Target, a core-binding (CB) domain-containing protein from Pseudomonadota (possibly a single domain of it): MTKQRLLDQVRDRIRTLHYSIRTEQAYVGWIKRFILYNNKKHPKDMGKLEIEAFLTHLAVKRNVSAGTQNQALNSILFLYRQVLNKGGRGVRSP

Starting antibody Fv: VH: QVQLQQPGAELVQPGTSVRLSCKASGYSFEFYNMHWVKQRPGQGLEWIGEILPLLDRTNYNEKFKTKATLTVDKSSSTAYMQLSSLTSEDSAVYYCTRGGNPPTLLDYWGQGTLVTVSA VL: DIQMTQSPASLSASVGETVTITCRASGNVGGNLAWYQQKQGKSPQLLVYNVKYLADGVPSRFSGSESGTQYSLKINSLQPEDFGSYYCQHANEQSLTFGSGTKLELK

The two are predicted to dock like this:
């Protein structure tokens, strides 16, 4: 799956969940940065080590706030929860 | 289909510890936060804390930081909460519940474990 | 940290009535507010997310709204299955807080 098709799926899921356009832009932006930081490696082949390295990079090299780091983490996890590892609906009751 | 399975009840003695389990199925366990919530009989809901299995990253309500310890076993898709130094104040139903999107939105709930700390 | 003051603590109503339950936040929740329904003897279930959006399967007689720091859950034309307890919930990146709850009872 190409990076562009992956990001289109992310946008589609964000819109289905009624997130704002500002949230969509932030999530897509963080996911792009995560992929590029890891030399365009496909996210299905990445995991804990790549996510931790990226967050450490943000904290140490970019001096970003804890809140911004959490936004980055949530954006990356959204990709895995909603696009790659599809497990239940994020807002659905039983 | 997302399910969170908890034992129905635990009868325990004061001063001991208990480990509660929450077996998850129907989703990719490691990528979703697992939360724990306390409810004493006839009382409201009280958030205990959360764990992200992917990173073993925990975040506790300060009130419970010395009472509760959250862990996971990713190979069995099971979350655990250990409650230490049990007193009658710990008698309650304890729910596990999954954080969705955002991770603080609690979208699926276990049936709860009734912990009774007998004198 | 944001405190959630929920009112009323209990409410008696008849089938067919319209009721409103409120939560007042001590500060700005940024649209990160949810409502949960708990029927007696059961687990809580997600009802409303992001202030006003209904979870899947929730009837349209439920609606959420906000005005300043006050958040409301309105139930139009109560049905027998709507009786139980209701909790609002706020979270930020560090903590998650439930309101004290409202018990909705059949009059």
């Amino acid at each position: 799956m190409t990076k562009q098709r992956l990001l289109d799926q992310v946008r589609d899921r964000i819109r289905t969940l009624h997130y704002s356009i500002r949230t969509e832009q932030a999530y897509v932006g963080w996911i792009k940065r995560f992929i590029l930081y890891n030399n365009k490696k496909h996210p299905k082949d990445m995991g804990k080590l790549e996510i931790e390295a990226f967050l450490t990079h943000l904290a140490v090299k970019r001096n970003v706030s804890a809140g911004t780091q959490n936004q980055a983490l949530n954006s990356i996890l959204f990709l895995y929860r909603q696009v790659l590892n599809k497990g239940g609906r994020g807002v659905r009751s039983p | 289909q997302v399910q969170l399975q908890q034992p129905g009840a635990e009868l325990v003695q004061p001063g001991t510890s208990v480990r509660l389990s929450c077996k998850a199925s129907g989703y990719s366990f490691e990528f979703y936060n697992m939360h724990w919530v306390k409810q004493r009989p006839g009382q409201g809901l009280e958030w205990i804390g959360e764990i992200l299995p992917l990173l073993d990253r925990t975040n506790y309500n300060e009130k419970f930081k010395t009472k509760a310890t959250l862990t996971v076993d990713k190979s069995s898709s099971t979350a655990y909460m250990q409650l230490s130094s049990l007193t009658s104040e710990d008698s309650a139903v304890y729910y596990c519940t999954r954080g969705g999107n955002p991770p603080t939105l609690l979208d699926y709930w276990g049936q709860g474990t009734l912990v009774t700390v007998s004198a | 940290d944001i405190q959630m003051t929920q009112s009323p603590a209990s409410l008696s109503a008849s089938v067919g009535e319209t009721v409103t339950i409120t939560c007042r936040a001590s500060g700005n929740v940024g649209g990160n507010l949810a409502w949960y329904q708990q029927k007696q003897g059961k687990s809580p279930q997600l009802l409303v997310y992001n202030v006003k959006y209904l979870a899947d399967g929730v009837p349209s007689r439920f609606s959420g709204s906000e005005s300043g720091t006050q958040y409301s859950l309105k139930i139009n034309s109560l049905q027998p299955e709507d009786f139980g307890s209701y909790y609002c919930q706020h979270a930020n990146e560090q903590s998650l807080t439930f309101g004290s709850g409202t018990k909705l009872e059949l009059k």

The site was a largely helical surface around target L73, N74, L77 and R81, bordered by a loop carrying H18 and Y19. Heavy F31, Y32, N33, G100 and N101 gathered around target R81, heavy L52 and L55 covered target L73, and light Y53 rested on target H18. Numbering is sequential along each chain, not by an antibody scheme.

All structures and binding changes came from a structure prediction model and were not measured. Each trial was compared with the template, the best design up to that point.

## Trial 1: heavy L105A + light D56L

Heavy L105A + light D56L was predicted to leave complex formation about unaffected, so the template stayed. Light L56 reached target R89, while heavy 105 had no stable contact before or after. Elsewhere, heavy N101 lost its hydrogen bonds to target Y19 and R81, possibly offsetting the gain.

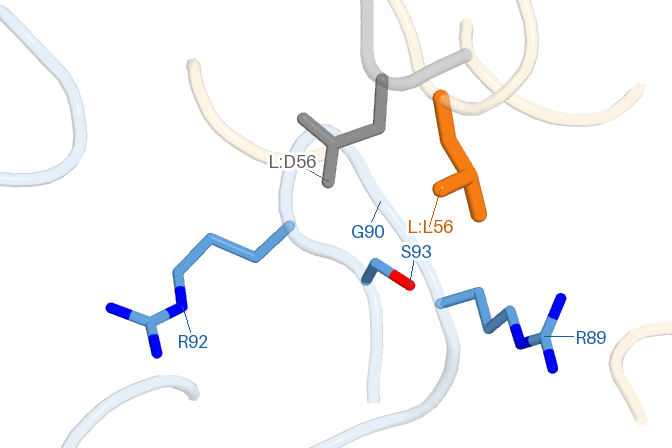
Light D56L, with the old side chain in gray, the new one in orange, and target R89, G90, R92 and S93 in blue. Only one of the repeated predictions is pictured each time, with dashes for its possible hydrogen bonds; some don't hold up in repeat predictions, and the text doesn't count them.

## Trial 2: heavy N101S

Carrying heavy N101S, the binder was expected to attach about as firmly, and the mutation was not kept. Serine preserved the backbone hydrogen bond to target Y19 but traded asparagine's contacts with target F78 and R81 for a hydrogen bond to Q82, apparently an even exchange.

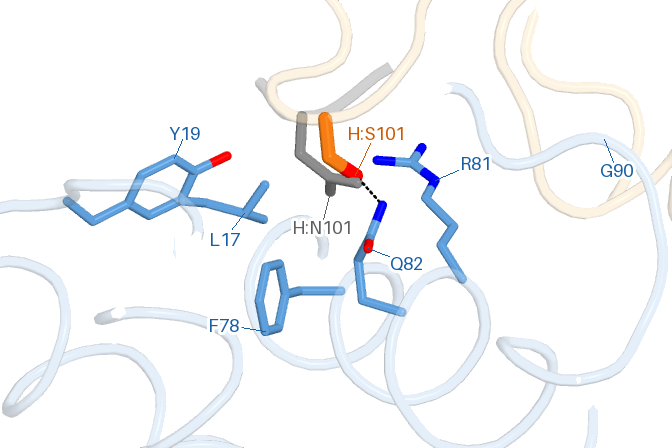
Heavy N101S with target Y19, F78, R81 and Q82.

## Trial 3: heavy P103E + light E93D

The modelled interaction of the heavy P103E + light E93D variant gained strength, and it became the template. Proline had only leaned on target N74, whereas glutamate also hydrogen-bonded to it, a natural pairing of carboxylate and amide. Light 93 grazed target G67 and N70 either way. The new bond was a plausible cause, but this trial did not separate the mutations.

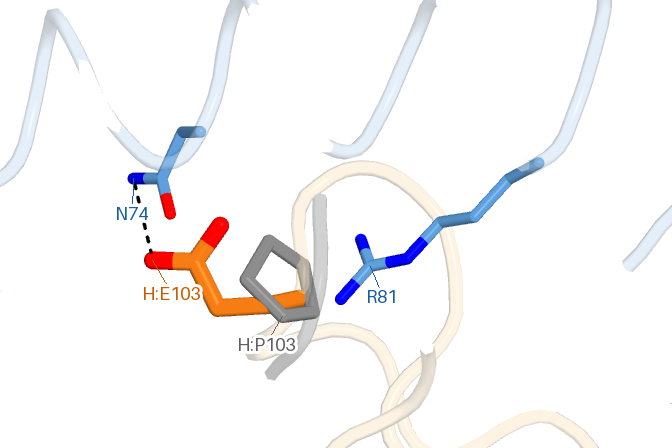
Heavy P103E with target N74 and R81.

## Trial 4: light D56V

For light D56V, the predicted binding outlook was neutral, and the template stood. Aspartate had skimmed target S93 and P94, while valine lay against target R92. That nonpolar contact near the target's chain end seemed to add little.

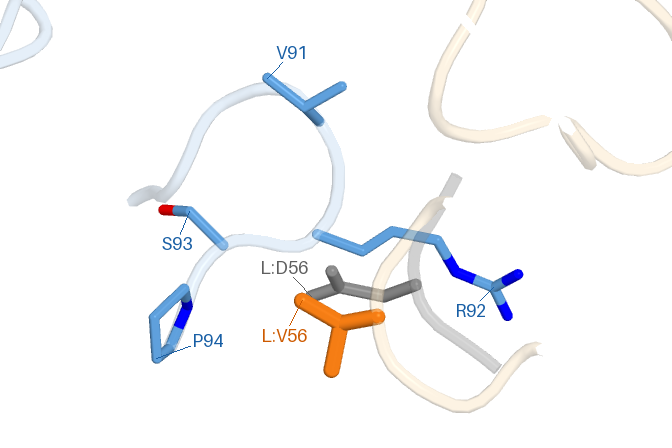
Light D56V with target V91, R92, S93 and P94.

## Trial 5: heavy Y32D

The computed outcome of heavy Y32D for target engagement was a loss, and it was dropped. Aspartate added a salt bridge to target R81, which tyrosine had simply lain against. However, the binder shifted, and hydrogen bonds from heavy F31 and N33 to target R81 and from heavy E103 to target N74 disappeared. The charge pair apparently could not replace the ring and the network around it.

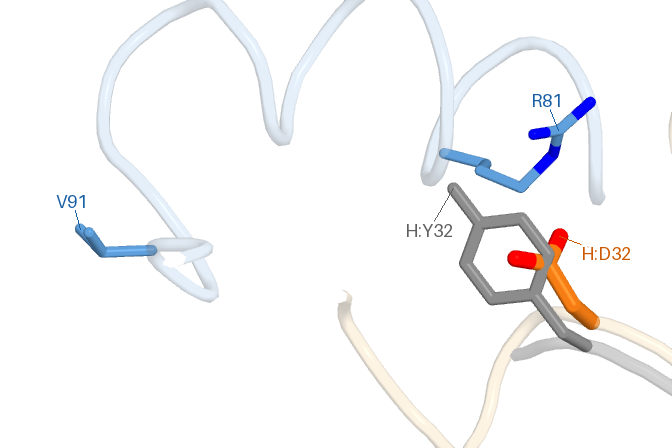
Heavy Y32D with target R81 and V91.

## Trial 6: heavy L55I + heavy E103P

Computed against the template, heavy L55I + heavy E103P was negative for binding and was discarded. Isoleucine touched target E52 and L73 as leucine had, while the return to proline removed the hydrogen bond to target N74. This fitted a useful role for that bond, although isoleucine may also have cost something.

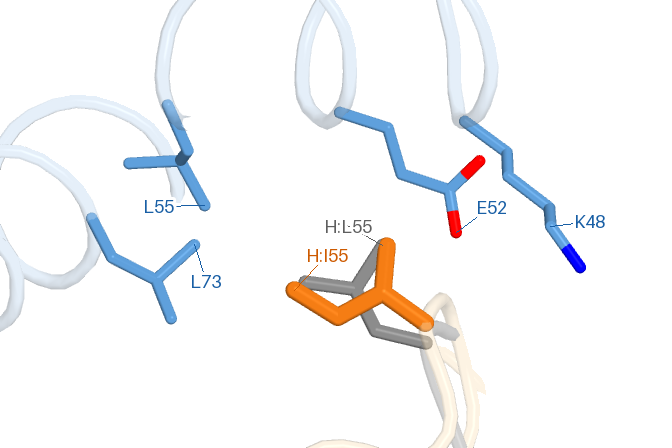
Heavy L55I with target K48, E52 and L73.

## Trial 7: heavy Y32Q + light A55G

Heavy Y32Q + light A55G was predicted to disfavor complex formation and was not kept. Glutamine stayed against target R81 and added hydrogen bonds to it and to the target G87 backbone, while heavy N101 lost its bond to target Y19. Light 55 had no lasting contact in either form. Removing the ring or loosening the light loop with glycine could each have outweighed the new bonds.

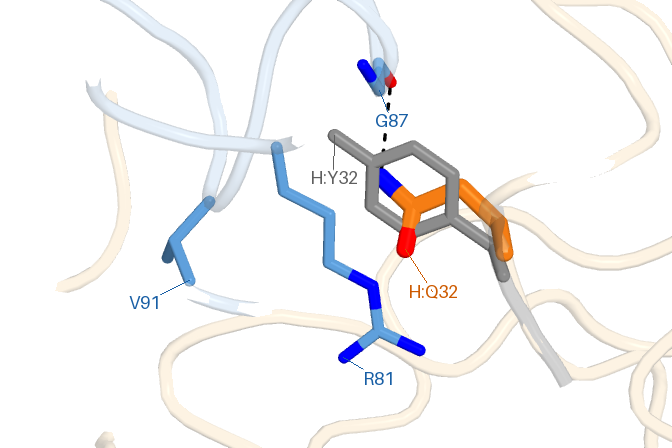
Heavy Y32Q with target R81, G87 and V91.

## Trial 8: heavy G26N + heavy Y108F

With heavy G26N + heavy Y108F, the binder was expected to hold with similar firmness, so the template remained. Heavy 26 made no consistent contact as either residue, and heavy 108 gave up only a faint touch on target R92. The binder's placement changed, but both positions appeared peripheral.

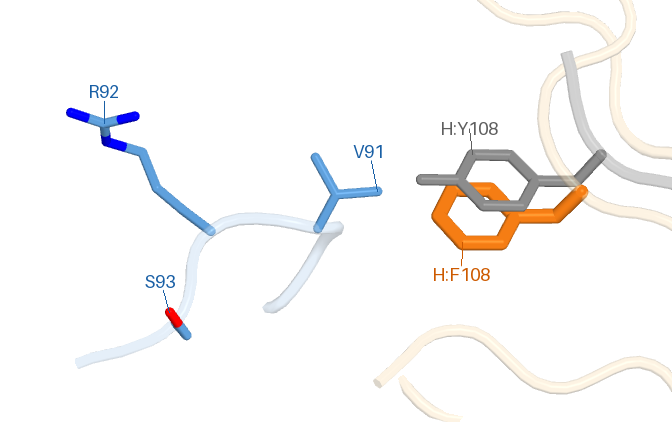
Heavy Y108F with target V91, R92 and S93.

## Trial 9: heavy L55I + light Q94G

The predicted interaction of the heavy L55I + light Q94G variant lost a great deal of strength, and the pair was rejected. Isoleucine kept target E52 and L73 and added K48, and light 94 had no stable contact before or after. The binder moved, however, losing the hydrogen bonds from heavy N33 to target R81 and from heavy E103 to target N74. The mutated residues' own contacts did not explain so large a drop; glycine's flexibility or isoleucine's branching may have unsettled the loops.

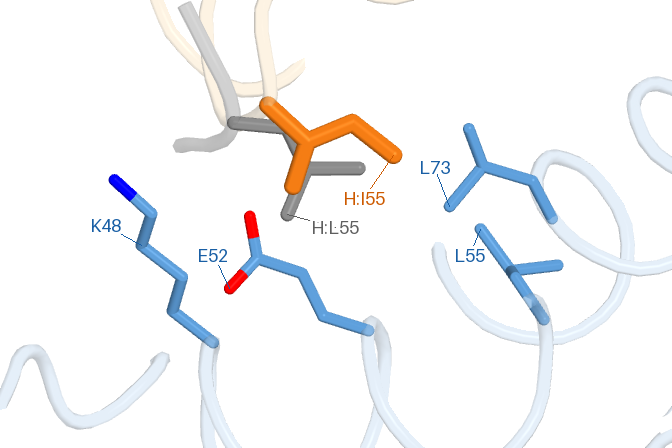
Heavy L55I with target K48, E52, L55 and L73.

## Trial 10: heavy E103D

For modelled engagement of the target, heavy E103D was a loss, and glutamate stayed. Aspartate carried the same charge but only brushed target N74 and R81, with no hydrogen bond to N74. As it is one methylene shorter, reach probably mattered here beyond charge alone.

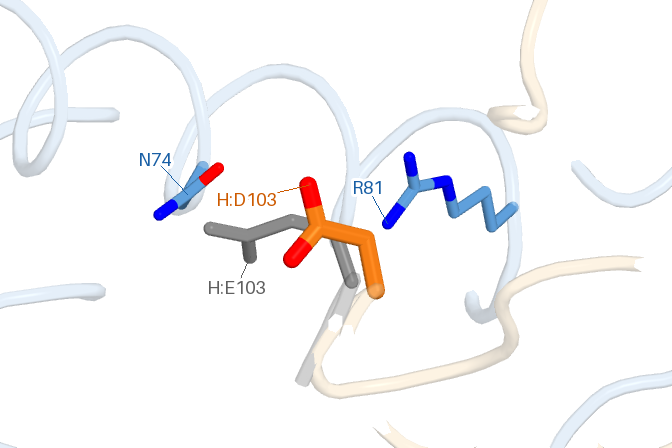
Heavy E103D with target N74 and R81.

## Trial 11: heavy F31W

Heavy F31W was computed to be positive for binding and entered the template. Phenylalanine had rested on target Y80 and K86; tryptophan kept these and spread onto target I51, L77 and R81. Hydrogen bonds to target R81 from the heavy 31 backbone and heavy N33 were lost, so the larger ring's coverage of this hydrophobic patch probably drove the gain.

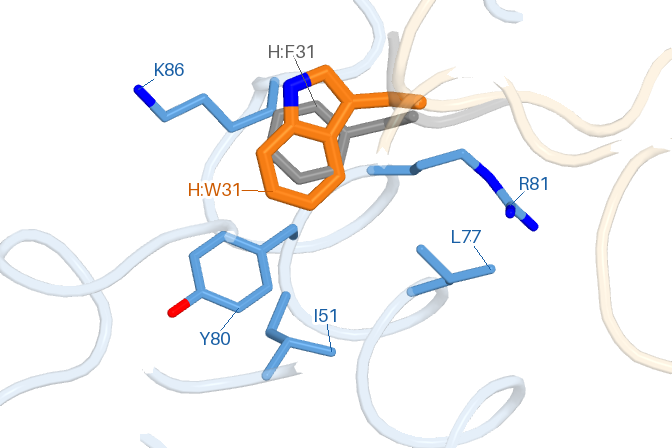
Heavy F31W with target I51, L77, Y80, R81 and K86.

## Trial 12: heavy L55F + light Q94D

Heavy L55F + light Q94D disfavored complex formation in the prediction and was set aside. Phenylalanine left target L73 for K48 and I51, and aspartate exchanged contact with target G67 for a hydrogen bond to N70. Heavy W31 also came off target R81. Poorer packing may have been responsible, but neither mutation was tested alone.

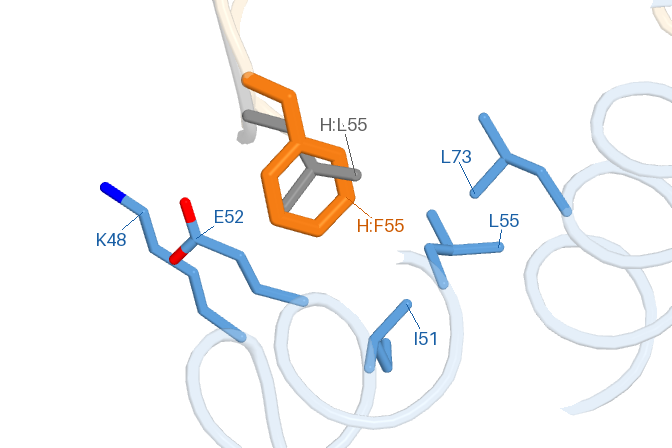
Heavy L55F with target K48, I51, E52 and L73.

## Trial 13: light Q94T

Carrying light Q94T, the binder was predicted to attach about as firmly, leaving the template unchanged. Glutamine had sat against target G67, whereas threonine only grazed target A66, G67 and N70. Close contact there seemed dispensable.

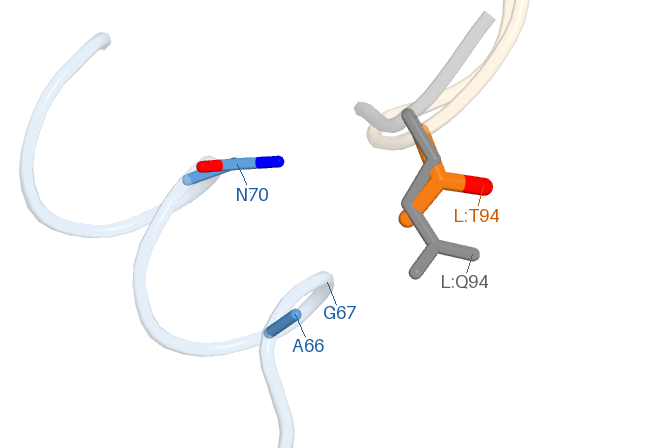
Light Q94T with target A66, G67 and N70.

## Trial 14: heavy P102K

The modelled interaction of the heavy P102K variant roughly kept the template's strength, and proline was retained. Lysine gave up proline's contact with target Y19 and lightly touched T23 and Y27. At target R81, heavy N33 regained its hydrogen bond while heavy W31 lost its packing, changes that may have balanced out.

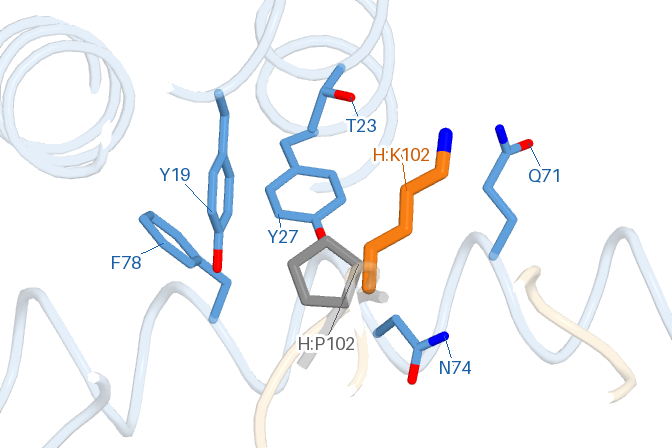
Heavy P102K with target Y19, T23 and Y27.

## Trial 15: heavy N101W + heavy Y108H

The predicted result of heavy N101W + heavy Y108H for engagement was a loss, and neither was kept. Tryptophan left target R81 and spread across L17, Y19, Y27, N74 and F78, while histidine lost tyrosine's contact with target R92. The broader coverage perhaps failed to repay the lost arginine contacts, though either mutation could have been at fault.

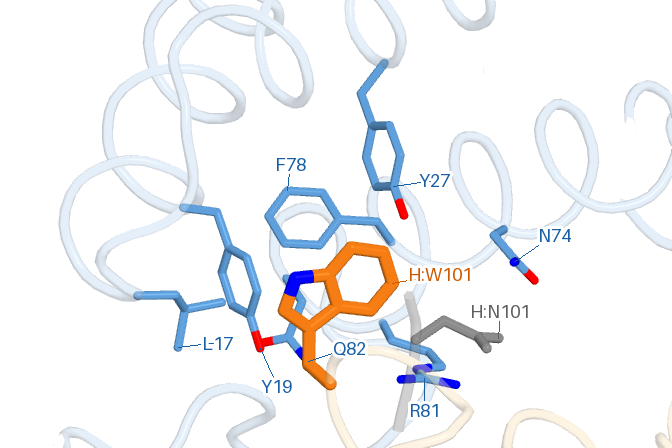
Heavy N101W with target L17, Y19, Y27, N74, F78 and R81.

## Trial 16: heavy N33W + heavy N101E

Computed against the template, heavy N33W + heavy N101E was positive for binding, and both were carried forward. Heavy N33 had hardly reached target L77, whereas tryptophan covered target L73 and hydrogen-bonded to N74. Heavy 101 went from resting on target R81 to forming a salt bridge with it, hydrogen-bonding to target Y19 and R92, and lying against F78 and Q82. Both changes looked chemically suited, so the credit could not be divided.

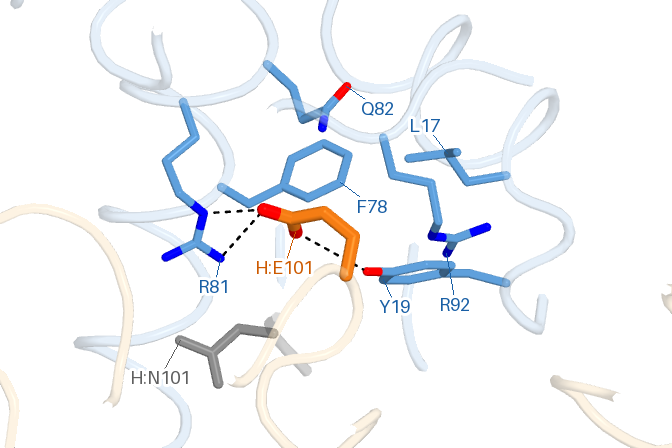
Heavy N101E, with the old binder laid onto the new pose, beside target Y19, F78, R81, Q82 and R92.

## Trial 17: heavy P102K

On the updated template, the expected outcome of heavy P102K for engagement was essentially no change, and it was not adopted. This time lysine stayed against target Y19 and added a backbone hydrogen bond to it. Neighboring heavy E101 gained bonds to target R81 and Q82 but lost its packing on F78 and its bond to R92, apparently another even trade.

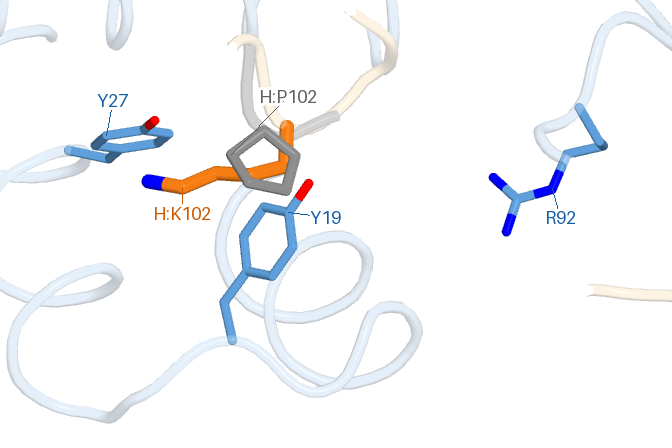
Heavy P102K with target Y19, Y27 and R92.

## Final design

The best design came from trial 16 and carried heavy F31W + N33W + N101E + P103E with light E93D. It was predicted to bind far better than the start, with a confidently modelled interface.

Final sequence: VH: QVQLQQPGAELVQPGTSVRLSCKASGYSFEWYWMHWVKQRPGQGLEWIGEILPLLDRTNYNEKFKTKATLTVDKSSSTAYMQLSSLTSEDSAVYYCTRGGEPETLLDYWGQGTLVTVSA VL: DIQMTQSPASLSASVGETVTITCRASGNVGGNLAWYQQKQGKSPQLLVYNVKYLADGVPSRFSGSESGTQYSLKINSLQPEDFGSYYCQHANDQSLTFGSGTKLELK

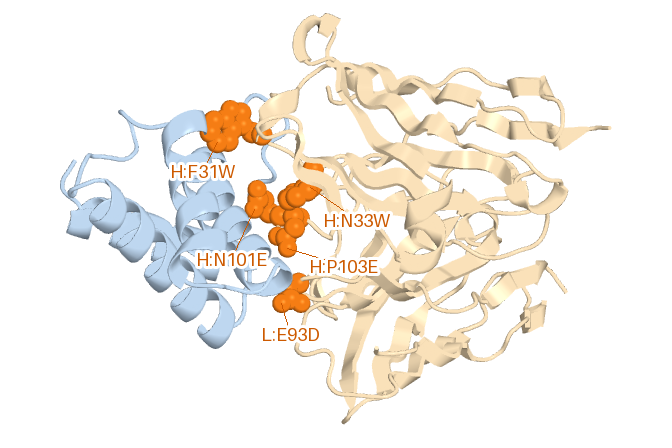
The whole final complex, with the target in pale blue, the binder in pale orange, and side chains that differ from the start as orange spheres.

## What the predictions favored

The heavy chain carried most of the interface. The predictions favored tryptophan at heavy 31 over target I51, L77 and Y80, tyrosine at heavy 32 against target R81, and glutamate at heavy 103, long enough to hydrogen-bond to target N74. As a pair, they also favored tryptophan at heavy 33 on target L73 and glutamate at heavy 101 opposite target R81.

They argued against aspartate at heavy 32 or 103. Isoleucine or phenylalanine in place of heavy L55, glutamine at heavy 32, tryptophan at heavy 101, and glycine or aspartate at light 94 also looked worth avoiding, though each was tried only alongside another mutation. Changes at light 56 and heavy 102 offered nothing clear. Overall, the predictions favored broad nonpolar cover of the target's L73 to Y80 face, with well-placed glutamates beside it, and added contacts alone were no promise of a gain.